# Reshaping a nanobody against RidA

The starting design was a nanobody of 119 residues that had no reliably modelled position on its target, the enamine deaminase RidA from Pseudomonadota. All structures and binding effects here are model predictions, and experiments might show something different.

The target sequence: MRNIMIKRVLIPDILQPVSHYCHAVEANGIIWVSGLVGMNFDGTIPESTKDQFDIAMRDLNTCIEAAGGSSKDVVKVRVFLTNIDDRAIINPKRIEYFGDHKPASTLLEISALVDPRMKVEIEAEAVITK

The starting nanobody: QVQLVESGGGLVQAGGSLRLSCAASGSISTILNSGWYRQAPGKQRELVATITDDGSTNYADSVKGRFTISRDNAKNTVYLQMNSLKPEDTAVYYCRHIVEDNGLLPIYWGQGTQVTVSS

A model of the two together, with the target as the first chain:
């Protein structure tokens, strides 16, 4: 009988957690990625939603790879926008990243993120494939 | 304007100990996350340890069991206790705070303190 091993991932060169969480958890081939925002390691936040989403997707990919997966392994995303009209801005970036490996998705508008300059947050779940 | 000032670095023999301190030179609000990073000559900066305001800690695998990060909220000071030091720990050590300030998250860095571990 095997024990399930839990790998907790902290990426040193992206925005560090501001609360009691890590960037990603892997267990039994499943990856859970914490909500990622458009804030750089140095604290800068670009004005545009497009550039913020590029940062969030870069950090998402870093977390997925550090946990042993790749973009084709992502099975669920949740996208949180402070303005629903920004959906049209970020959709081309989602197509570019996921290609033919379309994840299940929830996208919705929320009233605020942790810093009022932030316009987008994304979280994801993945299943590692061989 | 806030500056972070590291102290406690120096020269130590392998197997020895050092305690680094990080103090703020100005008034700062709630520190949400404090971290120690290090950079050896010719290498990329790497994370060593972090601590949140509620005491949650994280450590690089290379230092687990040897280093301890802690904070003294009354003094607004963060420490790194470094035990069982190895030559591979030789680097400039930087502290960094992520602060909550009126709904914003400013990030402050120190200028660094040298740690040299001789064999």
């Amino acid at each position: 009988m095997r024990n399930i091993m839990i790998k907790r991932v902290l990426i040193p060169d992206i925005l560090q957690p501001v609360s009691h969480y890590c960037h990603a958890v892997e267990a039994n081939g499943i990856i859970w990625v914490s909500g990622l925002v458009g804030m750089n390691f140095d604290g800068t936040i670009p004005e545009s939603t497009k550039d913020q989403f590029d940062i969030a997707m870069r950090d998402l990919n870093t977390c997925i790879e550090a946990a042993g997966g790749s973009s084709k392994d992502v099975v669920k995303v949740r996208v949180f926008l402070t303005n629903i009209d920004d959906r049209a801005i970020i959709n081309p970036k989602r197509i570019e990243y996921f290609g033919d490996h379309k994840p299940a998705s929830t996208l919705l508008e929320i009233s605020a993120l942790v810093d009022p300059r932030m316009k987008v947050e994304i979280e994801a779940e993945a299943v590692i494939t061989k | 304007q806030v500056q972070l000032v590291e102290s406690g670095g120096g020269l130590v023999q392998a197997g020895g100990s050092l305690r680094l301190s990080c103090a703020a030179s100005g008034s700062i609000s709630t520190i949400l996350n404090s971290g120690w990073y290090r950079q050896a000559p010719g290498k990329q900066r790497e994370l060593v340890a972090t601590i949140t305001d509620d005491g949650s800690t994280n450590y690089a695998d290379s230092v687990k069991g040897r280093f301890t990060i802690s904070r003294d909220n009354a003094k607004n000071t963060v420490y790194l206790q470094m035990n069982s030091l190895k030559p591979e720990d030789t680097a400039v050590y930087y502290c960094r705070h992520i602060v909550e300030d009126n709904g914003l998250l400013p990030i402050y860095w120190g200028q660094g303190t040298q740690v040299t571990v001789s064999s």

Residues are numbered sequentially along each chain, not by an antibody convention.

## 1. Positions 56 and 103

The first mutant put asparagine in place of Ser56, in the binder's CDR2, and tyrosine in place of Gly103, in CDR3. It was predicted to bind worse than the start. Neither design settled convincingly on the target, so contacts offered no explanation.

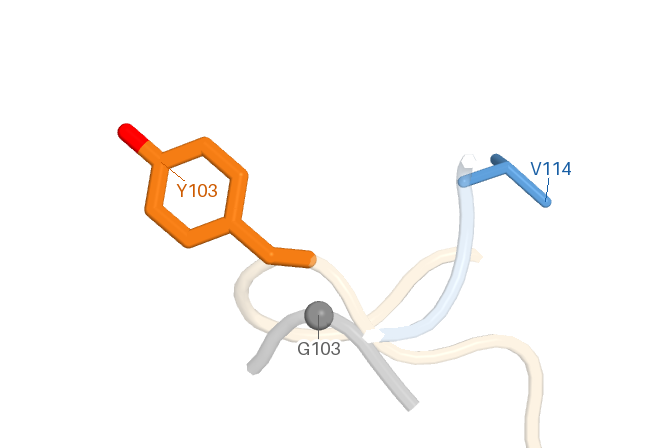
Tyrosine in place of Gly103 near target Val114, with the old residue gray, the new one orange and the target blue. In every panel, a dashed line is a polar contact in that particular model; a bond that most other predictions lack is treated as absent in the text.

## 2. Position 103

Phenylalanine in place of Gly103, alone, was predicted to weaken binding. The placement was again uncertain. Both aromatic replacements may have cost the loop flexibility that glycine allowed, and the start remained the running best.

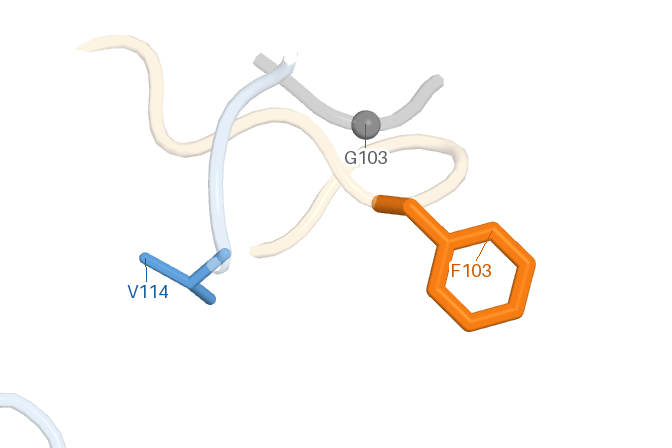
Phenylalanine in place of Gly103, with target Val114.

## 3. Positions 104 and 107

Two CDR3 changes came next, phenylalanine in place of Leu104 and valine in place of Ile107, and they were predicted to strengthen binding greatly. The nanobody now took up a definite position. Its Phe104 lay against target Asp115, Pro116 and Arg117, while its Val107 rested on target Asp42 and Gly43.

An aromatic ring can stack well on proline, and a compact valine may suit the close approach to a glycine, but neither change could be credited separately. This mutant became the running best.

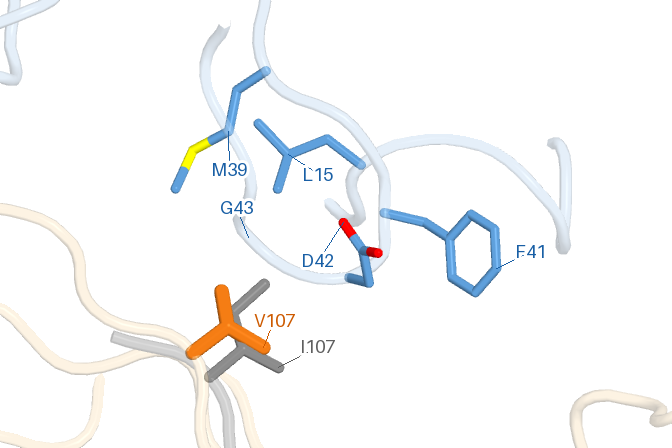
Valine in place of Ile107, with target Leu15, Met39, Phe41, Asp42 and Gly43.

## 4. Positions 54 and 104

With tyrosine in place of Asp54, in CDR2, and tryptophan in place of Phe104, the nanobody was predicted to bind far worse. Asp54 had formed a hydrogen bond to target His20, whereas tyrosine only grazed that residue and Ser19. Tryptophan kept target Pro116 and Arg117 but lost Asp115. Either bulky ring may have fitted poorly, and both were dropped.

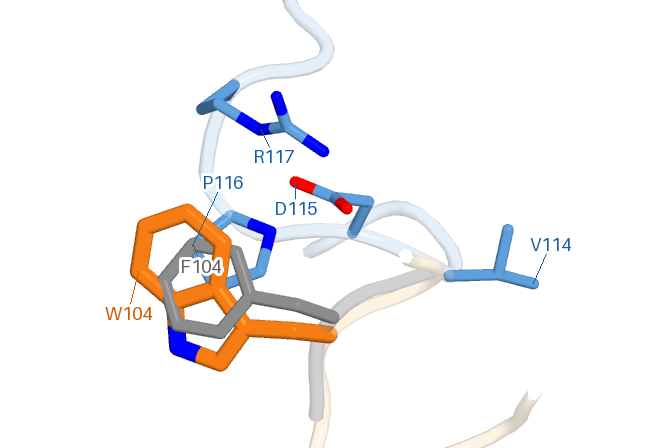
Tryptophan in place of Phe104, beside target Val114 through Arg117.

## 5. Position 106

Aspartate in place of Pro106, in CDR3, was predicted to be helpful and was carried forward. Proline had made no consistent contact, and aspartate merely brushed target Met39, which explained little.

Elsewhere, however, the interface shifted. Binder Tyr37 gained a hydrogen bond to the backbone of target Pro12, and binder Thr52 and Ser56 settled against target Ser19 and His20, respectively. In exchange, binder Asp54 lost its hydrogen bond to target His20, Phe104 its contact with target Asp115, and Leu105 its contact with target Val114. Removing the rigid proline may have let the nanobody reseat itself.

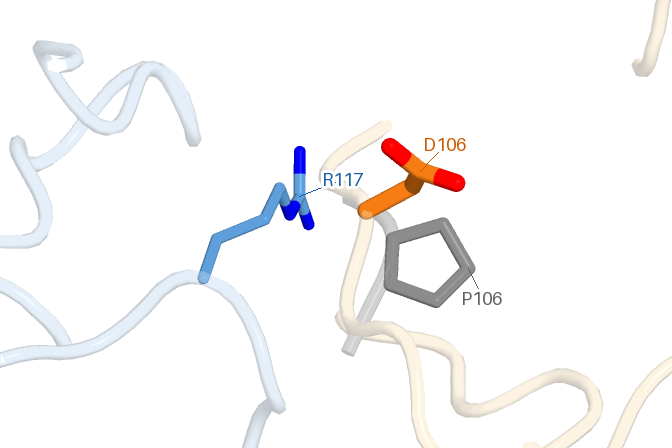
Aspartate in place of Pro106, with target Arg117.

## 6. Position 52

In CDR2, valine in place of Thr52 was predicted to be harmless, with no real gain, so threonine stayed. Both side chains sat against target Ser19. They share nearly the same shape, which suggested that fit mattered more here than threonine's hydroxyl.

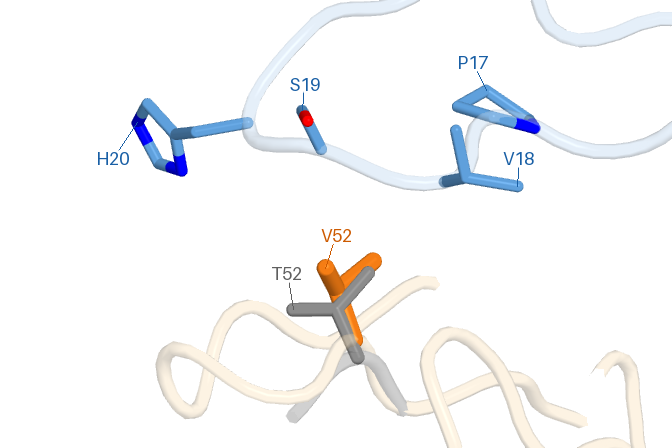
Valine in place of Thr52, beside target Pro17 through His20.

## 7. Positions 52 and 98

Valine in place of Thr52 returned, together with proline in place of Ile98 in CDR3, and the pair was far inferior by the score. In the running best, Thr52 met target Ser19, and Ile98 met target Gln16 and Val18; the mutant could not be placed with confidence. Since valine alone had been tolerated, proline was the likely cause, perhaps by distorting the backbone at the base of CDR3.

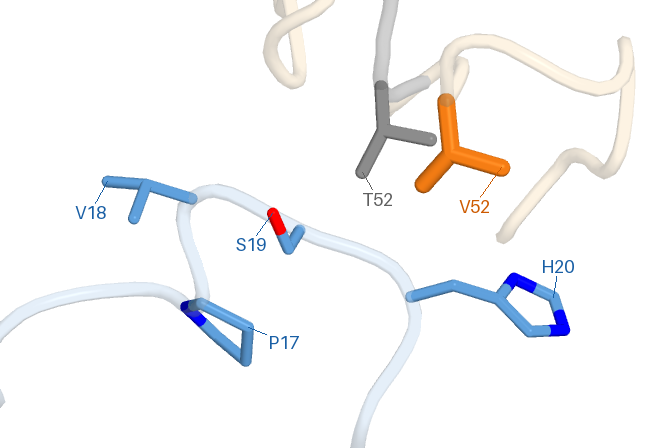
Valine in place of Thr52, with target Pro17, Val18, Ser19 and His20.

## 8. Positions 33 and 56

Serine in place of Asn33, in CDR1, and arginine in place of Ser56 were together predicted to be very harmful. Asn33 had hydrogen-bonded to the backbone of target Pro17, and Ser56 had both touched and hydrogen-bonded to target His20. The mutant had no dependable binding arrangement. Serine may have been too short for the first role, or arginine too long for the second.

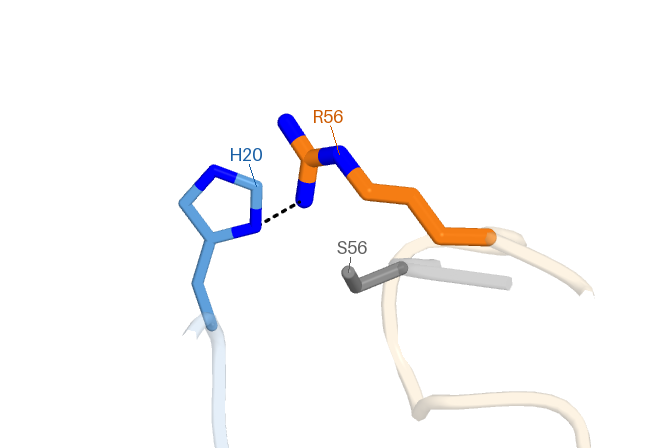
Arginine in place of Ser56, with target His20.

## 9. Position 105

Phenylalanine in place of Leu105, in CDR3, left predicted binding about the same and was not kept. The ring retained leucine's contact with target Met39 and also reached target Val18 and Val114, without evident benefit. Hydrogen bonds to target Asp115 and Arg117 persisted, since they came from the binder's backbone.

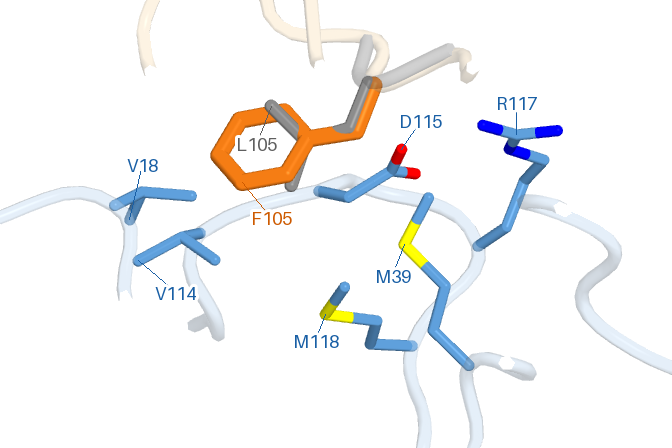
Phenylalanine in place of Leu105, with target Val18, Met39, Val114, Asp115 and Arg117.

## 10. Position 107

Tyrosine in place of Val107 was predicted to weaken binding sharply. Like valine, it touched target Asp42 and Gly43, and it added the target's Leu15, Met39 and Phe41, plus a hydrogen bond to the backbone of Gln16. These contacts did not explain the loss, although fitting so large a ring may have strained the interface. Valine stayed.

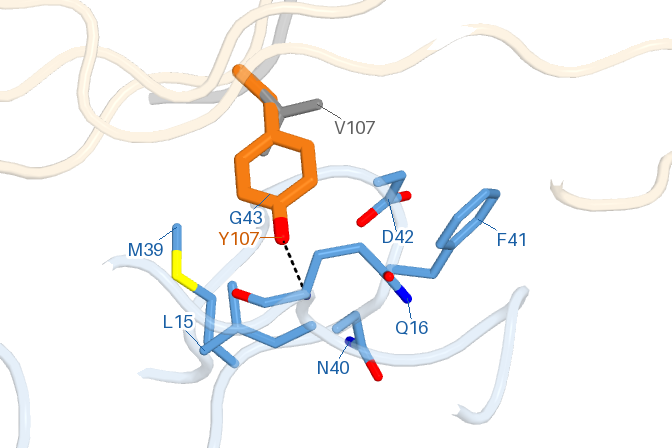
Tyrosine in place of Val107, among target Leu15, Gln16 and Met39 through Gly43.

## 11. Positions 98 and 105

A mutant with serine in place of Ile98 and arginine in place of Leu105 was inferior by the score. Serine gave up target Gln16 and scarcely reached Val18. Arginine preserved the backbone hydrogen bonds and the contact with target Met39, adding Val114. Meanwhile, binder Arg96 left target Gln16 for Phe41, touching it and bonding to its backbone. Lost packing at position 98, or a charge beside nonpolar residues at 105, could account for the decline.

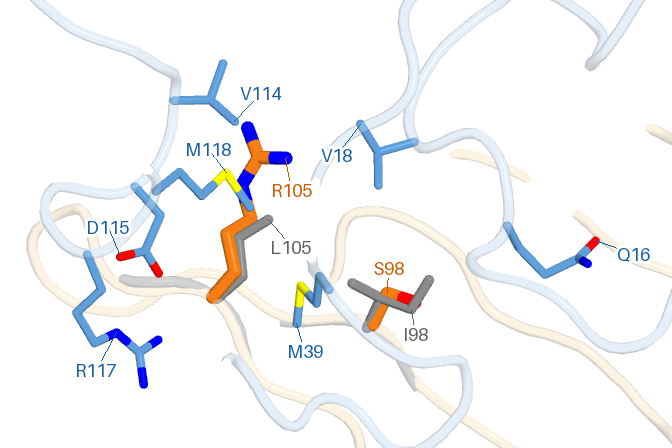
Serine in place of Ile98 and arginine in place of Leu105, with target Gln16, Val18, Met39 and Val114.

## 12. Position 104

Glutamate in place of Phe104 was predicted to be roughly neutral, and phenylalanine remained. Glutamate still lay against target Pro116 and Arg117 and formed a salt bridge with the latter, but it also brought its negative charge up against target Asp115. Attraction and repulsion may have cancelled. Evidently an aromatic ring was not essential here.

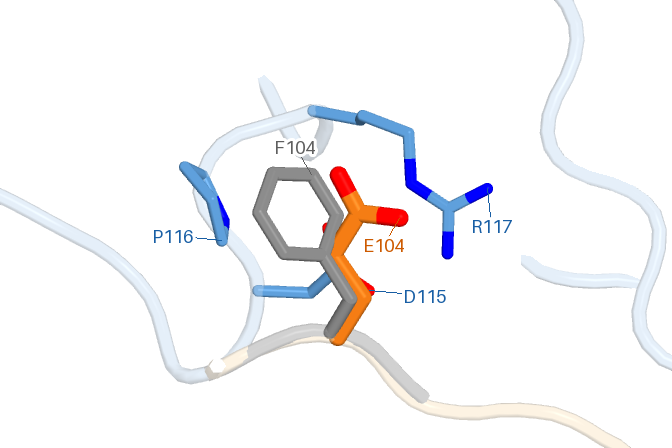
Glutamate in place of Phe104, with target Asp115, Pro116 and Arg117.

## 13. Positions 33 and 52

Given arginine in place of Asn33 and glutamate in place of Thr52, the nanobody was predicted to bind much worse. The original residues had engaged the target's Pro17 backbone and Ser19, whereas the mutant had no well-defined position. Long, charged side chains may not fit so close to this target loop, though their separate effects were unknown.

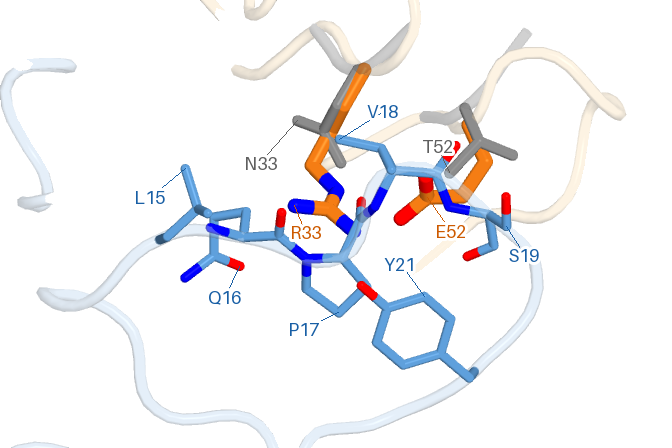
Arginine in place of Asn33 and glutamate in place of Thr52, overlaid on the earlier design's pose beside target Leu15 through Ser19 and Tyr21.

## 14. Positions 54 and 105

Glutamine in place of Asp54, with histidine in place of Leu105, was predicted to be harmful. Position 54 lost its faint contact with target His20. Histidine kept the backbone hydrogen bonds and target Met39, while adding packing against target Val114 and Asp115 and a hydrogen bond to the latter. The contacts gave no clear reason for the decline, and neither change was retained.

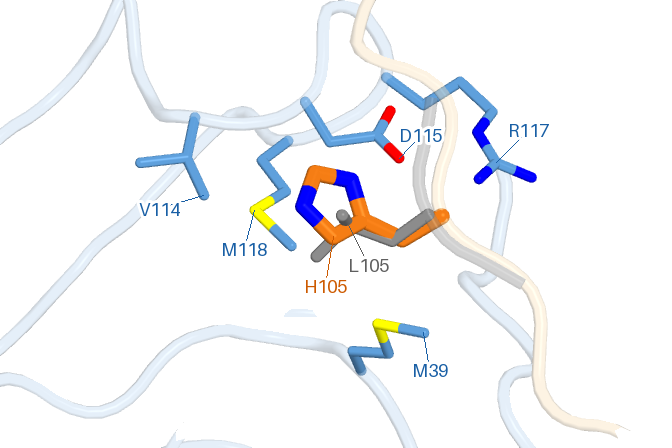
Histidine in place of Leu105, with target Met39, Val114, Asp115, Arg117 and Met118.

## 15. Positions 58 and 98

Serine in place of Asn58, in CDR2, and glutamine in place of Ile98 were predicted to strengthen binding, giving a new running best. Serine touched target Leu10 more lightly than asparagine had. Glutamine traded target Val18 for Leu15, stayed against target Gln16 and hydrogen-bonded to its backbone. Binder Thr52 gained target Val18, and binder Arg96 again moved from target Gln16 to Phe41.

Glutamine's amide, pairing with the loop's backbone, was a plausible source of the gain, but it was never tested alone.

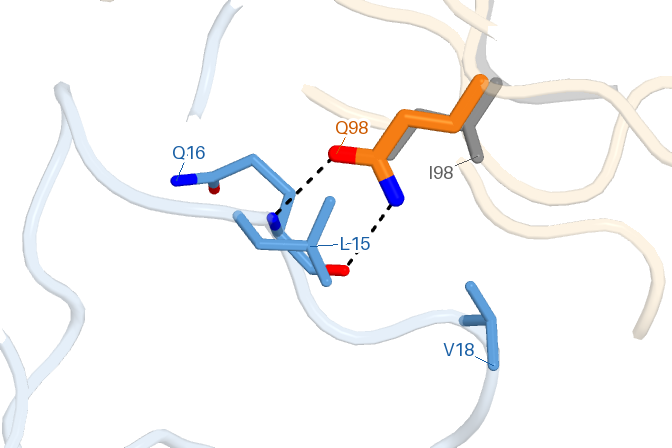
Glutamine in place of Ile98, with target Leu15, Gln16 and Val18.

## 16. Position 52

Isoleucine in place of Thr52 was far inferior by the score. Threonine had rested on target Val18 and Ser19; isoleucine met Ser19 and His20 instead, and binder Ser56 lost its packing on that histidine. Because valine had been tolerated earlier, the extra bulk seemed a likelier cause than the missing hydroxyl.

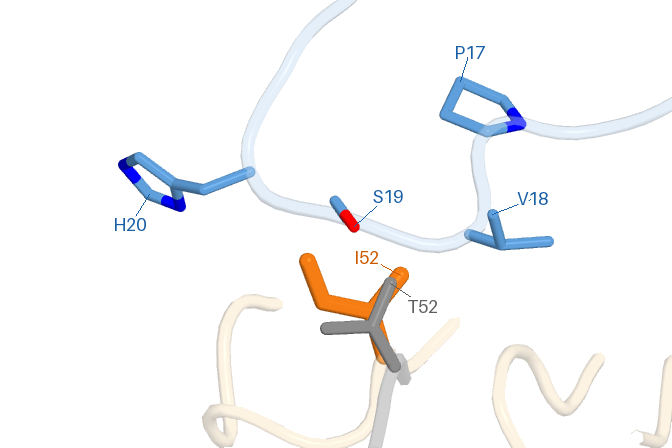
Isoleucine in place of Thr52, beside target Pro17 through His20.

## What this target wants from a binder

The best design overall was mutant 15, carrying Ser58, Gln98, Phe104, Asp106 and Val107. It had a confidently modelled interface and was predicted to bind far better than the start.

Its sequence: QVQLVESGGGLVQAGGSLRLSCAASGSISTILNSGWYRQAPGKQRELVATITDDGSTSYADSVKGRFTISRDNAKNTVYLQMNSLKPEDTAVYYCRHQVEDNGFLDVYWGQGTQVTVSS

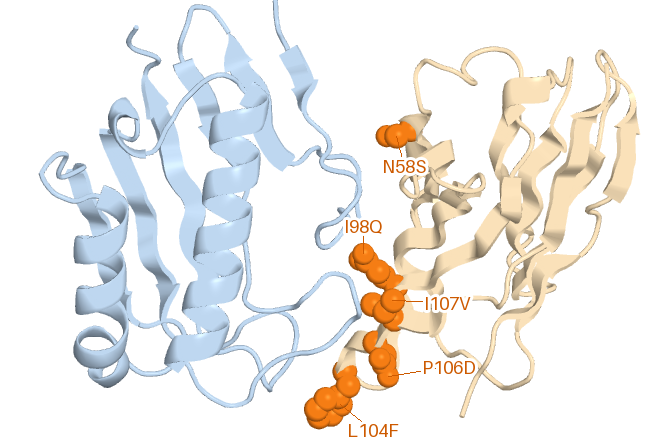
The final complex, with the target pale blue, the binder pale orange and side chains differing from the start as orange spheres.

The predictions favored a binder that engaged three target loops, often through backbone hydrogen bonds. Along the target's Pro12 to His20, binder Asn33, Tyr37 and Gln98 bonded to the backbone, Leu32 and Leu47 supplied nonpolar packing, and small residues suited positions 52 and 56. At the target's Phe41 to Gly43, binder Arg96 and Trp109 met the aromatic ring, and a compact valine suited position 107. At the target's Asp115 to Arg117, binder position 104 accepted phenylalanine or glutamate, while 105 bonded through its backbone and accepted leucine or phenylalanine. Aspartate was preferred to proline at 106.

The predictions disfavored isoleucine at binder position 52, tyrosine at 107, probably proline at 98 and, in the starting design, aromatic rings at 103. Paired changes also argued, less directly, against replacing Asn33, enlarging Ser56, or placing tryptophan at 104 or polar side chains at 105. Additional contacts alone did not ensure better predicted binding.